# Tuning a nanobody against a Bacillaceae HAD family hydrolase

This site on a Bacillaceae HAD family hydrolase mixes aromatic side chains, exposed loop backbone and helices rich in charged residues. A binder has to cover the greasy parts while finding partners for the polar groups it takes away from water.

Target sequence: MIKAIIFDFDGTIVDTETLWFKVFKEVLETEYSFNLQLEEFAKCIGTTDDVLYDYIDRHAGIPVDREGTKAKVHEKFHQLKDILVLREGIKELIYDMSERGLLLGVASSSARDWVEDYLEKFGIRKYFRSIKTKEDVEKVKPDPALYIKALEALKVKPDEAIAIEDSINGSIAALEAGVKCVVVPNDVTEFMTFHEKAYRYKMFSELPLDELL

Starting nanobody (VHH): QVQLQESGGGLVQPGGSLRLSCAASGFTFSKTLMYWVRQAPEKGLEWVSTISSNGSVKYYKDSVKGRFTVSRDNAKNTLYLQMNSLKPEDAAQYYCAKLDDDKGIFFFHYGGFSYRGQGTQVTVSS

Co-folded model of the target and the binder:
Amino acid sequence: MIKAIIFDFDGTIVDTETLWFKVFKEVLETEYSFNLQLEEFAKCIGTTDDVLYDYIDRHAGIPVDREGTKAKVHEKFHQLKDILVLREGIKELIYDMSERGLLLGVASSSARDWVEDYLEKFGIRKYFRSIKTKEDVEKVKPDPALYIKALEALKVKPDEAIAIEDSINGSIAALEAGVKCVVVPNDVTEFMTFHEKAYRYKMFSELPLDELL
Amino acid sequence: QVQLQESGGGLVQPGGSLRLSCAASGFTFSKTLMYWVRQAPEKGLEWVSTISSNGSVKYYKDSVKGRFTVSRDNAKNTLYLQMNSLKPEDAAQYYCAKLDDDKGIFFFHYGGFSYRGQGTQVTVSS
């Protein structure tokens, strides 16, 4: 019997991945006349930024100033981050699961202040009993520690919880914690091939809650 | 053991100036991007400025551009923020910060400004 739902934050509740792509694409086009392709960007999700910069070095025709590019990308991301909104259907899903009496948690590779600030901004903080973030673990996703900490805080067994994710690393983390994983990809992660044990759906409104729960 | 300690805040009249300092230890300061962030009462953490590890690249929030200047002294492991033409909306607790990139690289996730000091208060009176 399912008693808890554990949500990923970035890319799942809020589509941060698309904003990162937009910012990288603009900076690289401006600084290097380099047209970053979405599929190539998507391959770097969950890796180090060296993977992306190695790719750019090979194809840009001039050496990439990695630190300068990192600084510019972070500057532009911070200028634009307030335009972020909830993904379509996520607020309704959170509300519905709360009304069903399920315990709700967040397991995020991002910093606590980032997650808490947006949950408050969107008026959904009150639904979550547990928020686990990078400060709570030694290793973030794909390591299962975030999900393990969330299960402990919610006082549920792995087979009593479902994870809601958007990414390969997130799905690996959930499955390695013994948690059933539902994946609802965003525009960036839709190109990925997920583990055969993950349940993939196109939209949050399509989740078959009566069958999943 | 990242340690950051801000100083130089205070009370100033509109149009006045302050110079903030940040003493850093517990990491290789000279190879680290550094940030100034601020927090006004009942508001979230707001990015103010970024400076590259060698100081050659600097970025500012639009509302402070032309008024604030970030700098660093890598020999003294010290970050600075020169704030000129201060406005009431600049009143906040100011922090120096670094990104947390030593728990694995999560470039496409927001790392936050978890490594920051206790802050220094800037108050702009009318």
């Amino acid at each position: 019997m399912i008693k808890a739902i554990i949500f990923d934050f970035d890319g799942t509740i809020v589509d941060t991945e698309t904003l990162w792509f937009k910012v990288f694409k603009e900076v690289l086009e401006t600084e290097y006349s380099f047209n970053l392709q979405l599929e190539e960007f998507a391959k770097c999700i969950g890796t180090t930024d060296d993977v992306l910069y190695d790719y750019i070095d090979r194809h840009a025709g001039i050496p990439v100033d990695r630190e300068g590019t990192k600084a510019k990308v972070h500057e532009k991301f911070h200028q634009l981050k307030d335009i972020l909104v909830l993904r379509e259907g996520i607020k309704e899903l959170i509300y519905d699961m709360s009304e069903r009496g399920l315990l709700l948690g967040v397991a995020s590779s991002s910093a606590r202040d980032w997650v808490e600030d947006y949950l408050e901004k969107f008026g959904i903080r009150k639904y979550f009993r547990s928020i686990k973030t990078k400060e709570d673990v030694e290793k973030v996703k794909p390591d299962p520690a975030l999900y393990i900490k969330a299960l402990e805080a919610l006082k549920v067994k792995p087979d009593e919880a479902i994870a809601i994710e958007d990414s390969i690393n997130g799905s690996i983390a959930a499955l390695e914690a013994g948690v059933k994983c539902v994946v609802v990809p965003n525009d960036v992660t839709e190109f990925m091939t997920f583990h055969e044990k993950a349940y993939r759906y196109k939209m949050f409104s399509e989740l078959p809650l009566d069958e999943l729960l | 053991q990242v340690q950051l300690q801000e100083s130089g805040g205070g009370l100033v009249q509109p149009g006045g100036s302050l110079r903030l300092s940040c003493a850093a230890s517990g990491f290789t300061f000279s190879k680290t991007l550094m940030y100034w962030v601020r927090q006004a009462p009942e508001k979230g953490l707001e990015w103010v400025s970024t400076i590259s590890s060698n100081g050659s690249v600097k970025y500012y929030k639009d509302s402070v551009k032309g008024r604030f200047t970030v700098s660093r002294d890598n020999a003294k492991n010290t970050l600075y923020l020169q704030m000129n033409s201060l406005k009431p909306e600049d009143a906040a607790q100011y922090y120096c910060a670094k990104l947390d990139d030593d728990k694995g690289i999560f470039f496409f996730h927001y790392g936050g400004f978890s490594y920051r000091g206790q802050g220094t208060q800037v108050t702009v009176s009318s």

The structures and the effect of every change are computed predictions, not measurements. Numbering runs sequentially along each chain and follows no antibody scheme. All changes are in the binder, and each trial is compared with the parent sequence, meaning the best design so far.

## Trial 1: Y35H/D100Q

Here's what Y35H/D100Q does to this binder: it lowers predicted affinity. In the parent sequence, CDR1 residue Y35 only grazes target H74, while D100 in CDR3 forms a salt bridge with target K134. Neutral glutamine cannot keep that charge pair, a plausible cost, though the variant has no reliable pose to check.

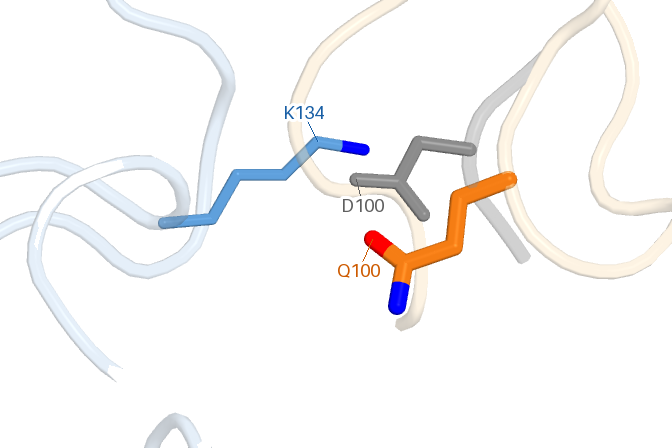
D100Q laid onto the parent's pose near target K134, with the old side chain gray, the new one orange and the target blue. These views use one predicted model apiece and draw its polar contacts as dashes; the text counts only contacts that most of the models share.

## Trial 2: T50S/G111N

For T50S/G111N, the predicted outcome is a loss of affinity. T50 in CDR2 has marginal contact with target A71, and the backbone of G111 in CDR3 hydrogen-bonds to target K134. Adding a side chain to glycine may disturb that geometry, but the new contacts are uncertain.

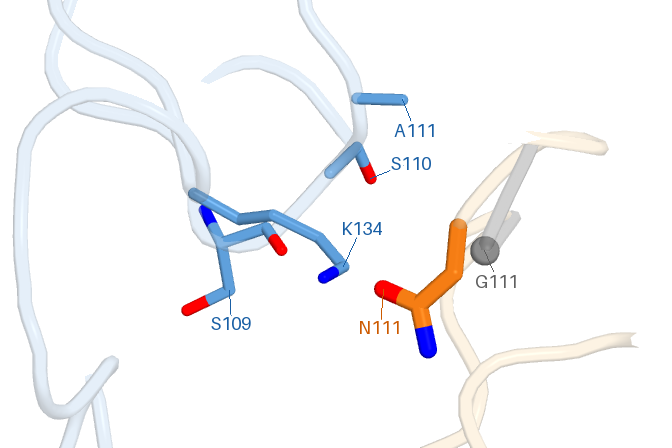
G111N with target S109, S110, A111 and K134.

## Trial 3: Y35H/G112F

The Y35H/G112F variant is predicted to bind the target worse. Y35 again becomes a smaller ring, and G112, which brushes target A111 from CDR3, gains a bulky one. The loop may need glycine's flexibility, although the complex cannot be placed with confidence.

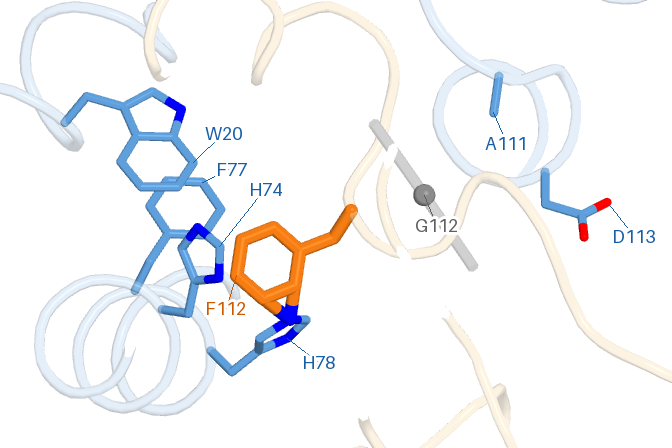
G112F with target W20, H74, F77, H78, A111 and D113.

## Trial 4: L33K/Y110H

Making L33K/Y110H lowers the expected affinity. L33 in CDR1 rests against target E67 and K70. Y110 in CDR3 lies against target F77, H78 and W114, and its backbone bonds to target S110 and A111. Lysine puts a charge beside both an acid and a base, and histidine offers less aromatic surface. With no dependable pose, either could be responsible.

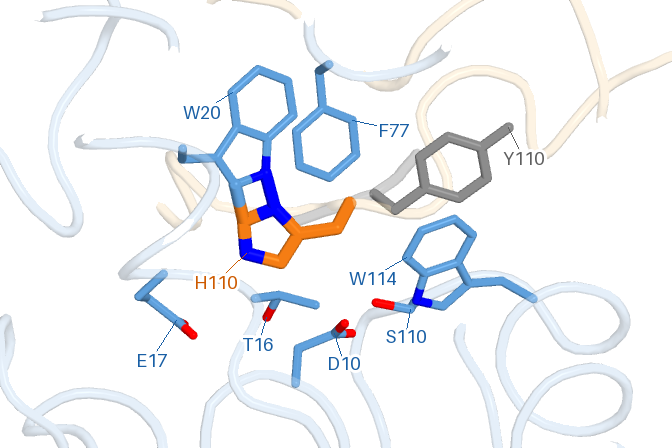
Y110H with nearby target residues, including W20, F77, S110 and W114.

## Trial 5: Y35R/F107M

The prediction for Y35R/F107M is a loss of affinity. F107 in CDR3 contacts target F24 and D49, and Y35 sits near target H74. Both rings become flexible chains, one of them charged. The binding mode is unresolved, so the contacts don't identify a cause.

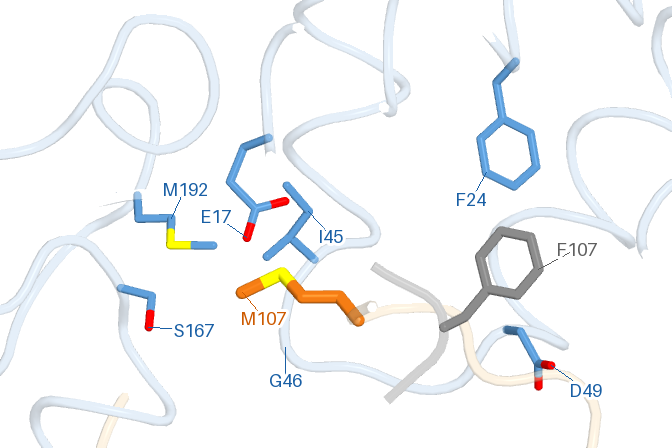
F107M with nearby target residues, including F24, I45, G46 and D49.

## Trial 6: L33I/G111E

The L33I/G111E variant is modelled as a weaker binder. Isoleucine branches closer to the backbone, which may spoil the fit against target E67 and K70. Glutamate could in principle pair with target K134, but no trustworthy pose supports that. As with asparagine, losing the glycine may strain the loop.

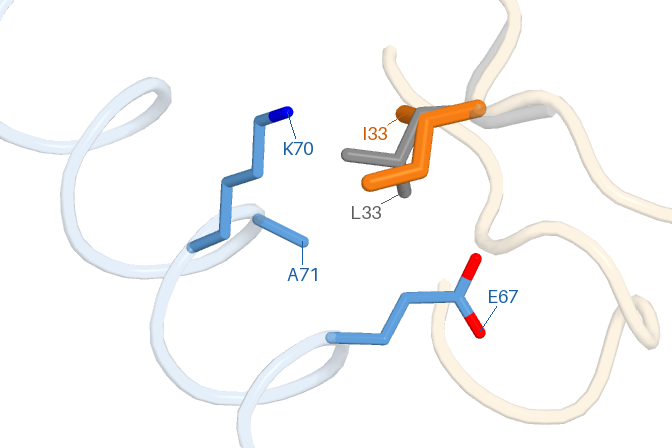
L33I laid onto the parent's pose, with target E67, K70 and A71.

## Trial 7: Y59W/S114N

Introducing Y59W/S114N lowers computed affinity. Y59 in CDR2 lies along a target helix at A71, K72 and E75, while S114 in CDR3 skims target K134 and E135. Both replacements are larger and might fit poorly, though where they settle is unclear.

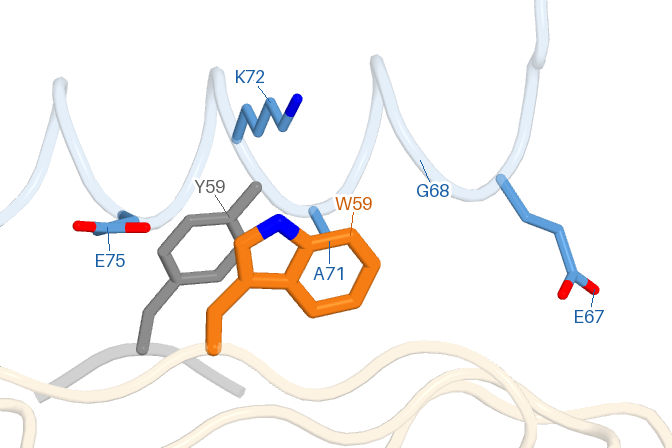
Y59W with target E67, G68, A71, K72 and E75.

## Trial 8: K103N/G112A

For K103N/G112A, the expected result is a loss of affinity. Both CDR3 residues make only glancing contact in the parent sequence, K103 with target E138, K139 and V140, and G112 with target A111. Those contacts explain little and the new pose is uncertain, so an effect on loop shape is only a possibility.

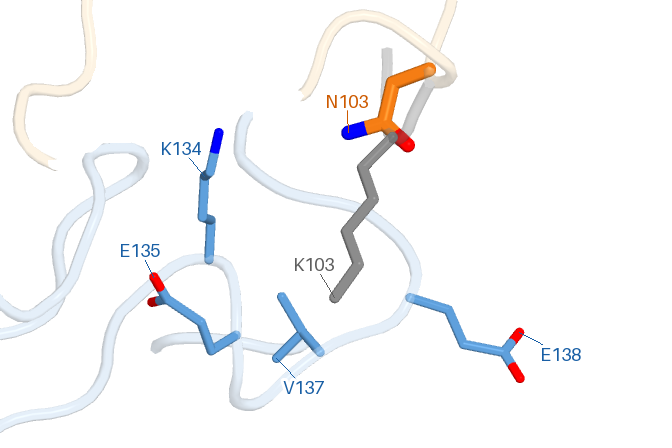
K103N laid onto the parent's pose, with target K134, E135, V137 and E138.

## Trial 9: D100W/S114N

The D100W/S114N variant is predicted to bind less well. Tryptophan, like glutamine earlier, removes the charge that pairs with target K134, and asparagine adds bulk nearby. The salt bridge is a reasonable suspect, but no clear pose emerges, and S114N also appears in the weaker variant of trial 7.

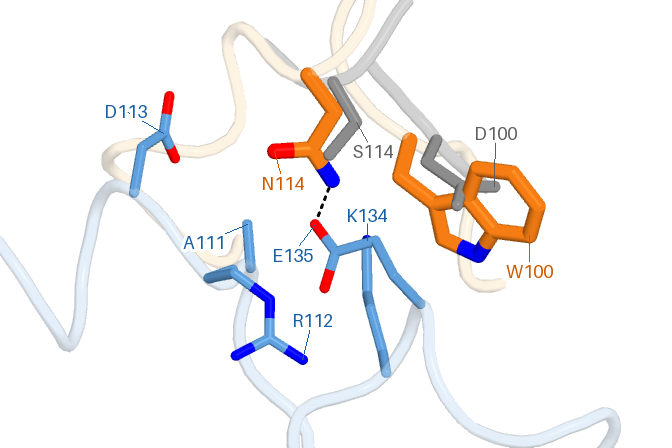
D100W and S114N with target A111, R112, D113, K134 and E135.

## Trial 10: Y35K/S52N

Here's what Y35K/S52N does: it lowers predicted affinity. Lysine replaces the ring near target H74, and asparagine enlarges a CDR2 serine that sits against target E67. Partly burying either polar group could be costly, but their contacts cannot be assigned. The starting design remains the parent sequence.

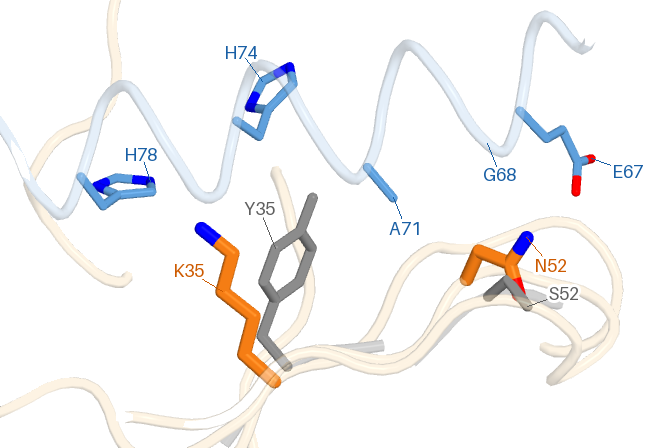
Y35K and S52N with target E67, G68, A71, H74 and H78.

## Trial 11: S52I/V57K

For S52I/V57K, the predicted outcome is a large gain of affinity. In CDR2, V57 has no consistent partner, whereas K57 forms a salt bridge with target D65. I52 keeps the contact with target E67 and may cover more of its aliphatic stem. The added charge pair is an attractive explanation, but neither change is tested alone.

Elsewhere, framework W47 loses contact with target Q79. CDR3 also sits differently: F107 now meets target G46 and N169, and F108, initially against target F24, F41, C44 and I45, has no stable contact. Both changes are carried into the new parent sequence.

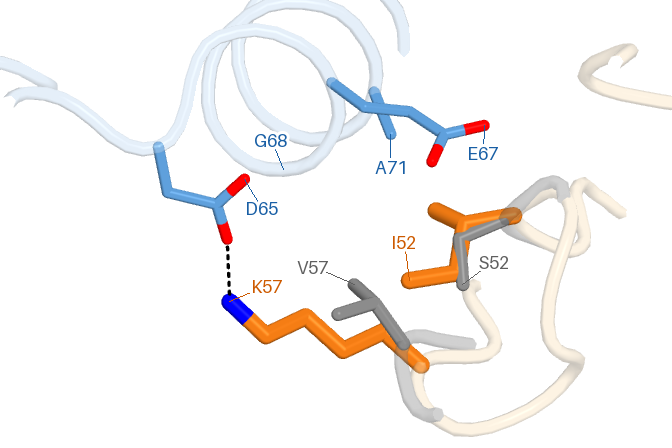
S52I and V57K with target D65, E67, G68 and A71.

## Trial 12: F107G/F108S

The F107G/F108S variant is predicted to bind the target better. G107 trades the ring's contacts with target G46 and N169 for a backbone-to-backbone hydrogen bond with target T47. S108 replaces an idle phenylalanine and lightly touches target S109, S110 and V140. Smaller residues may let the loop approach more closely while exposing less hydrophobic surface.

Binder W47 and Y60 regain contact with target Q79, and the backbone of binder F113 bonds to target D113, while binder L33 loses a contact with target A71. Both changes join the parent sequence.

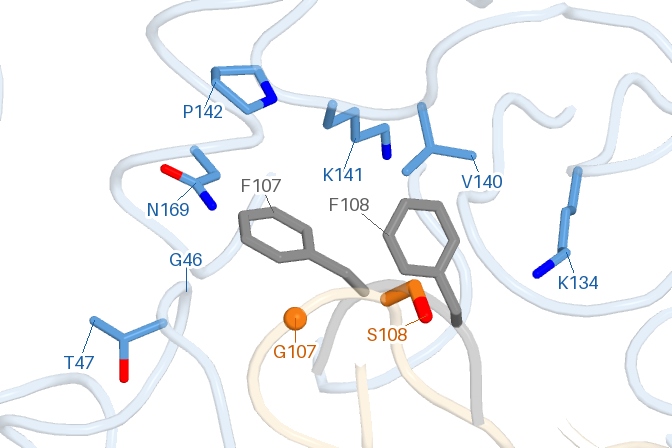
F107G and F108S with nearby target residues, including G46, T47, V140 and N169.

## Trial 13: L33K/G112L

Making L33K/G112L sharply lowers modelled affinity. L33 still lies against target E67 and K70, and G112 grazes target A111, D113 and W114. Charging the first position or crowding the second could disrupt the interface, but there is no credible pose to tell these apart.

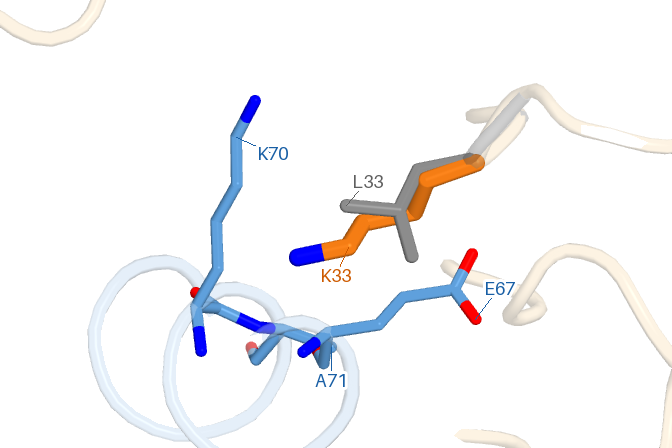
L33K laid onto the parent's pose, with target E67, K70 and A71.

## Trial 14: D101L/F106Y

The computed outcome for D101L/F106Y is a loss of affinity. In CDR3, F106 nestles among target F24, F41, C44, I45, T47, T48, D49 and L52, with backbone bonds to target G46 and T47. Y106 instead hydrogen-bonds to target E17 and contacts target W20 and F41, suggesting that its hydroxyl suits the original, largely nonpolar pocket poorly.

L101 loses aspartate's faint contact with target K70. Binder L33 also leaves that lysine, and binder I105 leaves target W20 and F24, although binder G111 gains a backbone bond with target A111. Either change may contribute.

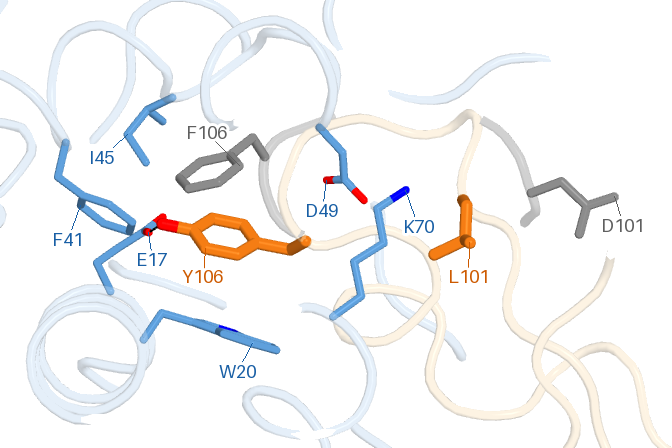
D101L and F106Y, with the old binder laid onto the new pose beside target E17, W20, F41, I45, D49 and K70.

## Trial 15: L33W/I105L

The L33W/I105L variant is expected to bind far worse. I105 in CDR3 leans on target W20 and F24, and its backbone bonds to target D49. Leucine's different branching might unsettle that fit, or tryptophan might be too large beside target E67 and K70. The modelled complex is too uncertain to say.

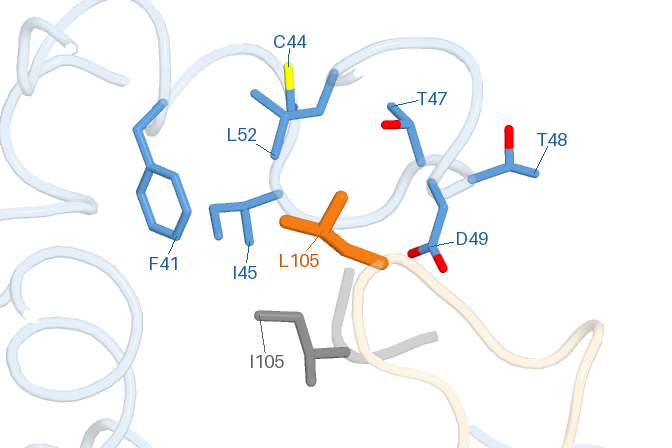
I105L with nearby target residues, including F41, I45, D49 and L52.

## What this target wants

The best design is S52I/V57K/F107G/F108S, which has a confidently modelled interface and is predicted to bind far better than the start.

Final sequence: QVQLQESGGGLVQPGGSLRLSCAASGFTFSKTLMYWVRQAPEKGLEWVSTIISNGSKKYYKDSVKGRFTVSRDNAKNTLYLQMNSLKPEDAAQYYCAKLDDDKGIFGSHYGGFSYRGQGTQVTVSS

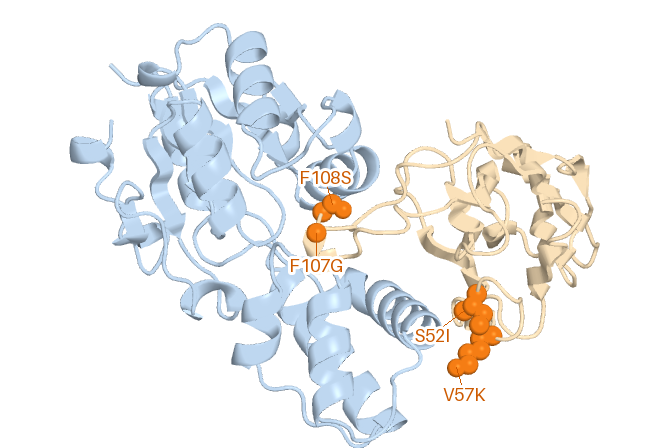
The final complex, with the target pale blue, the binder pale orange and side chains that differ from the start as orange spheres.

The predictions favor a hydrophobic CDR3 anchor, with I105 against target W20 and F24, and F106 in the pocket around target F41. Small residues follow at 107 and 108, where the G107 backbone pairs with target T47. In CDR2 they favor I52 and a hydrogen-bonding S53 at target E67, plus a positive K57 facing target D65.

Binder aromatics Y35, W47, Y59 and F113 cover the target helix from A71 to Q79, while binder D100 and R116 pair with target K134 and D113, respectively.

Because every trial pairs two changes, advice on single positions is tentative. Still, the predictions favor keeping leucine at binder position 33 and tyrosine at 35, and they argue against removing the charge at 100, adding a hydroxyl at 106 or putting side chains on G111 and G112.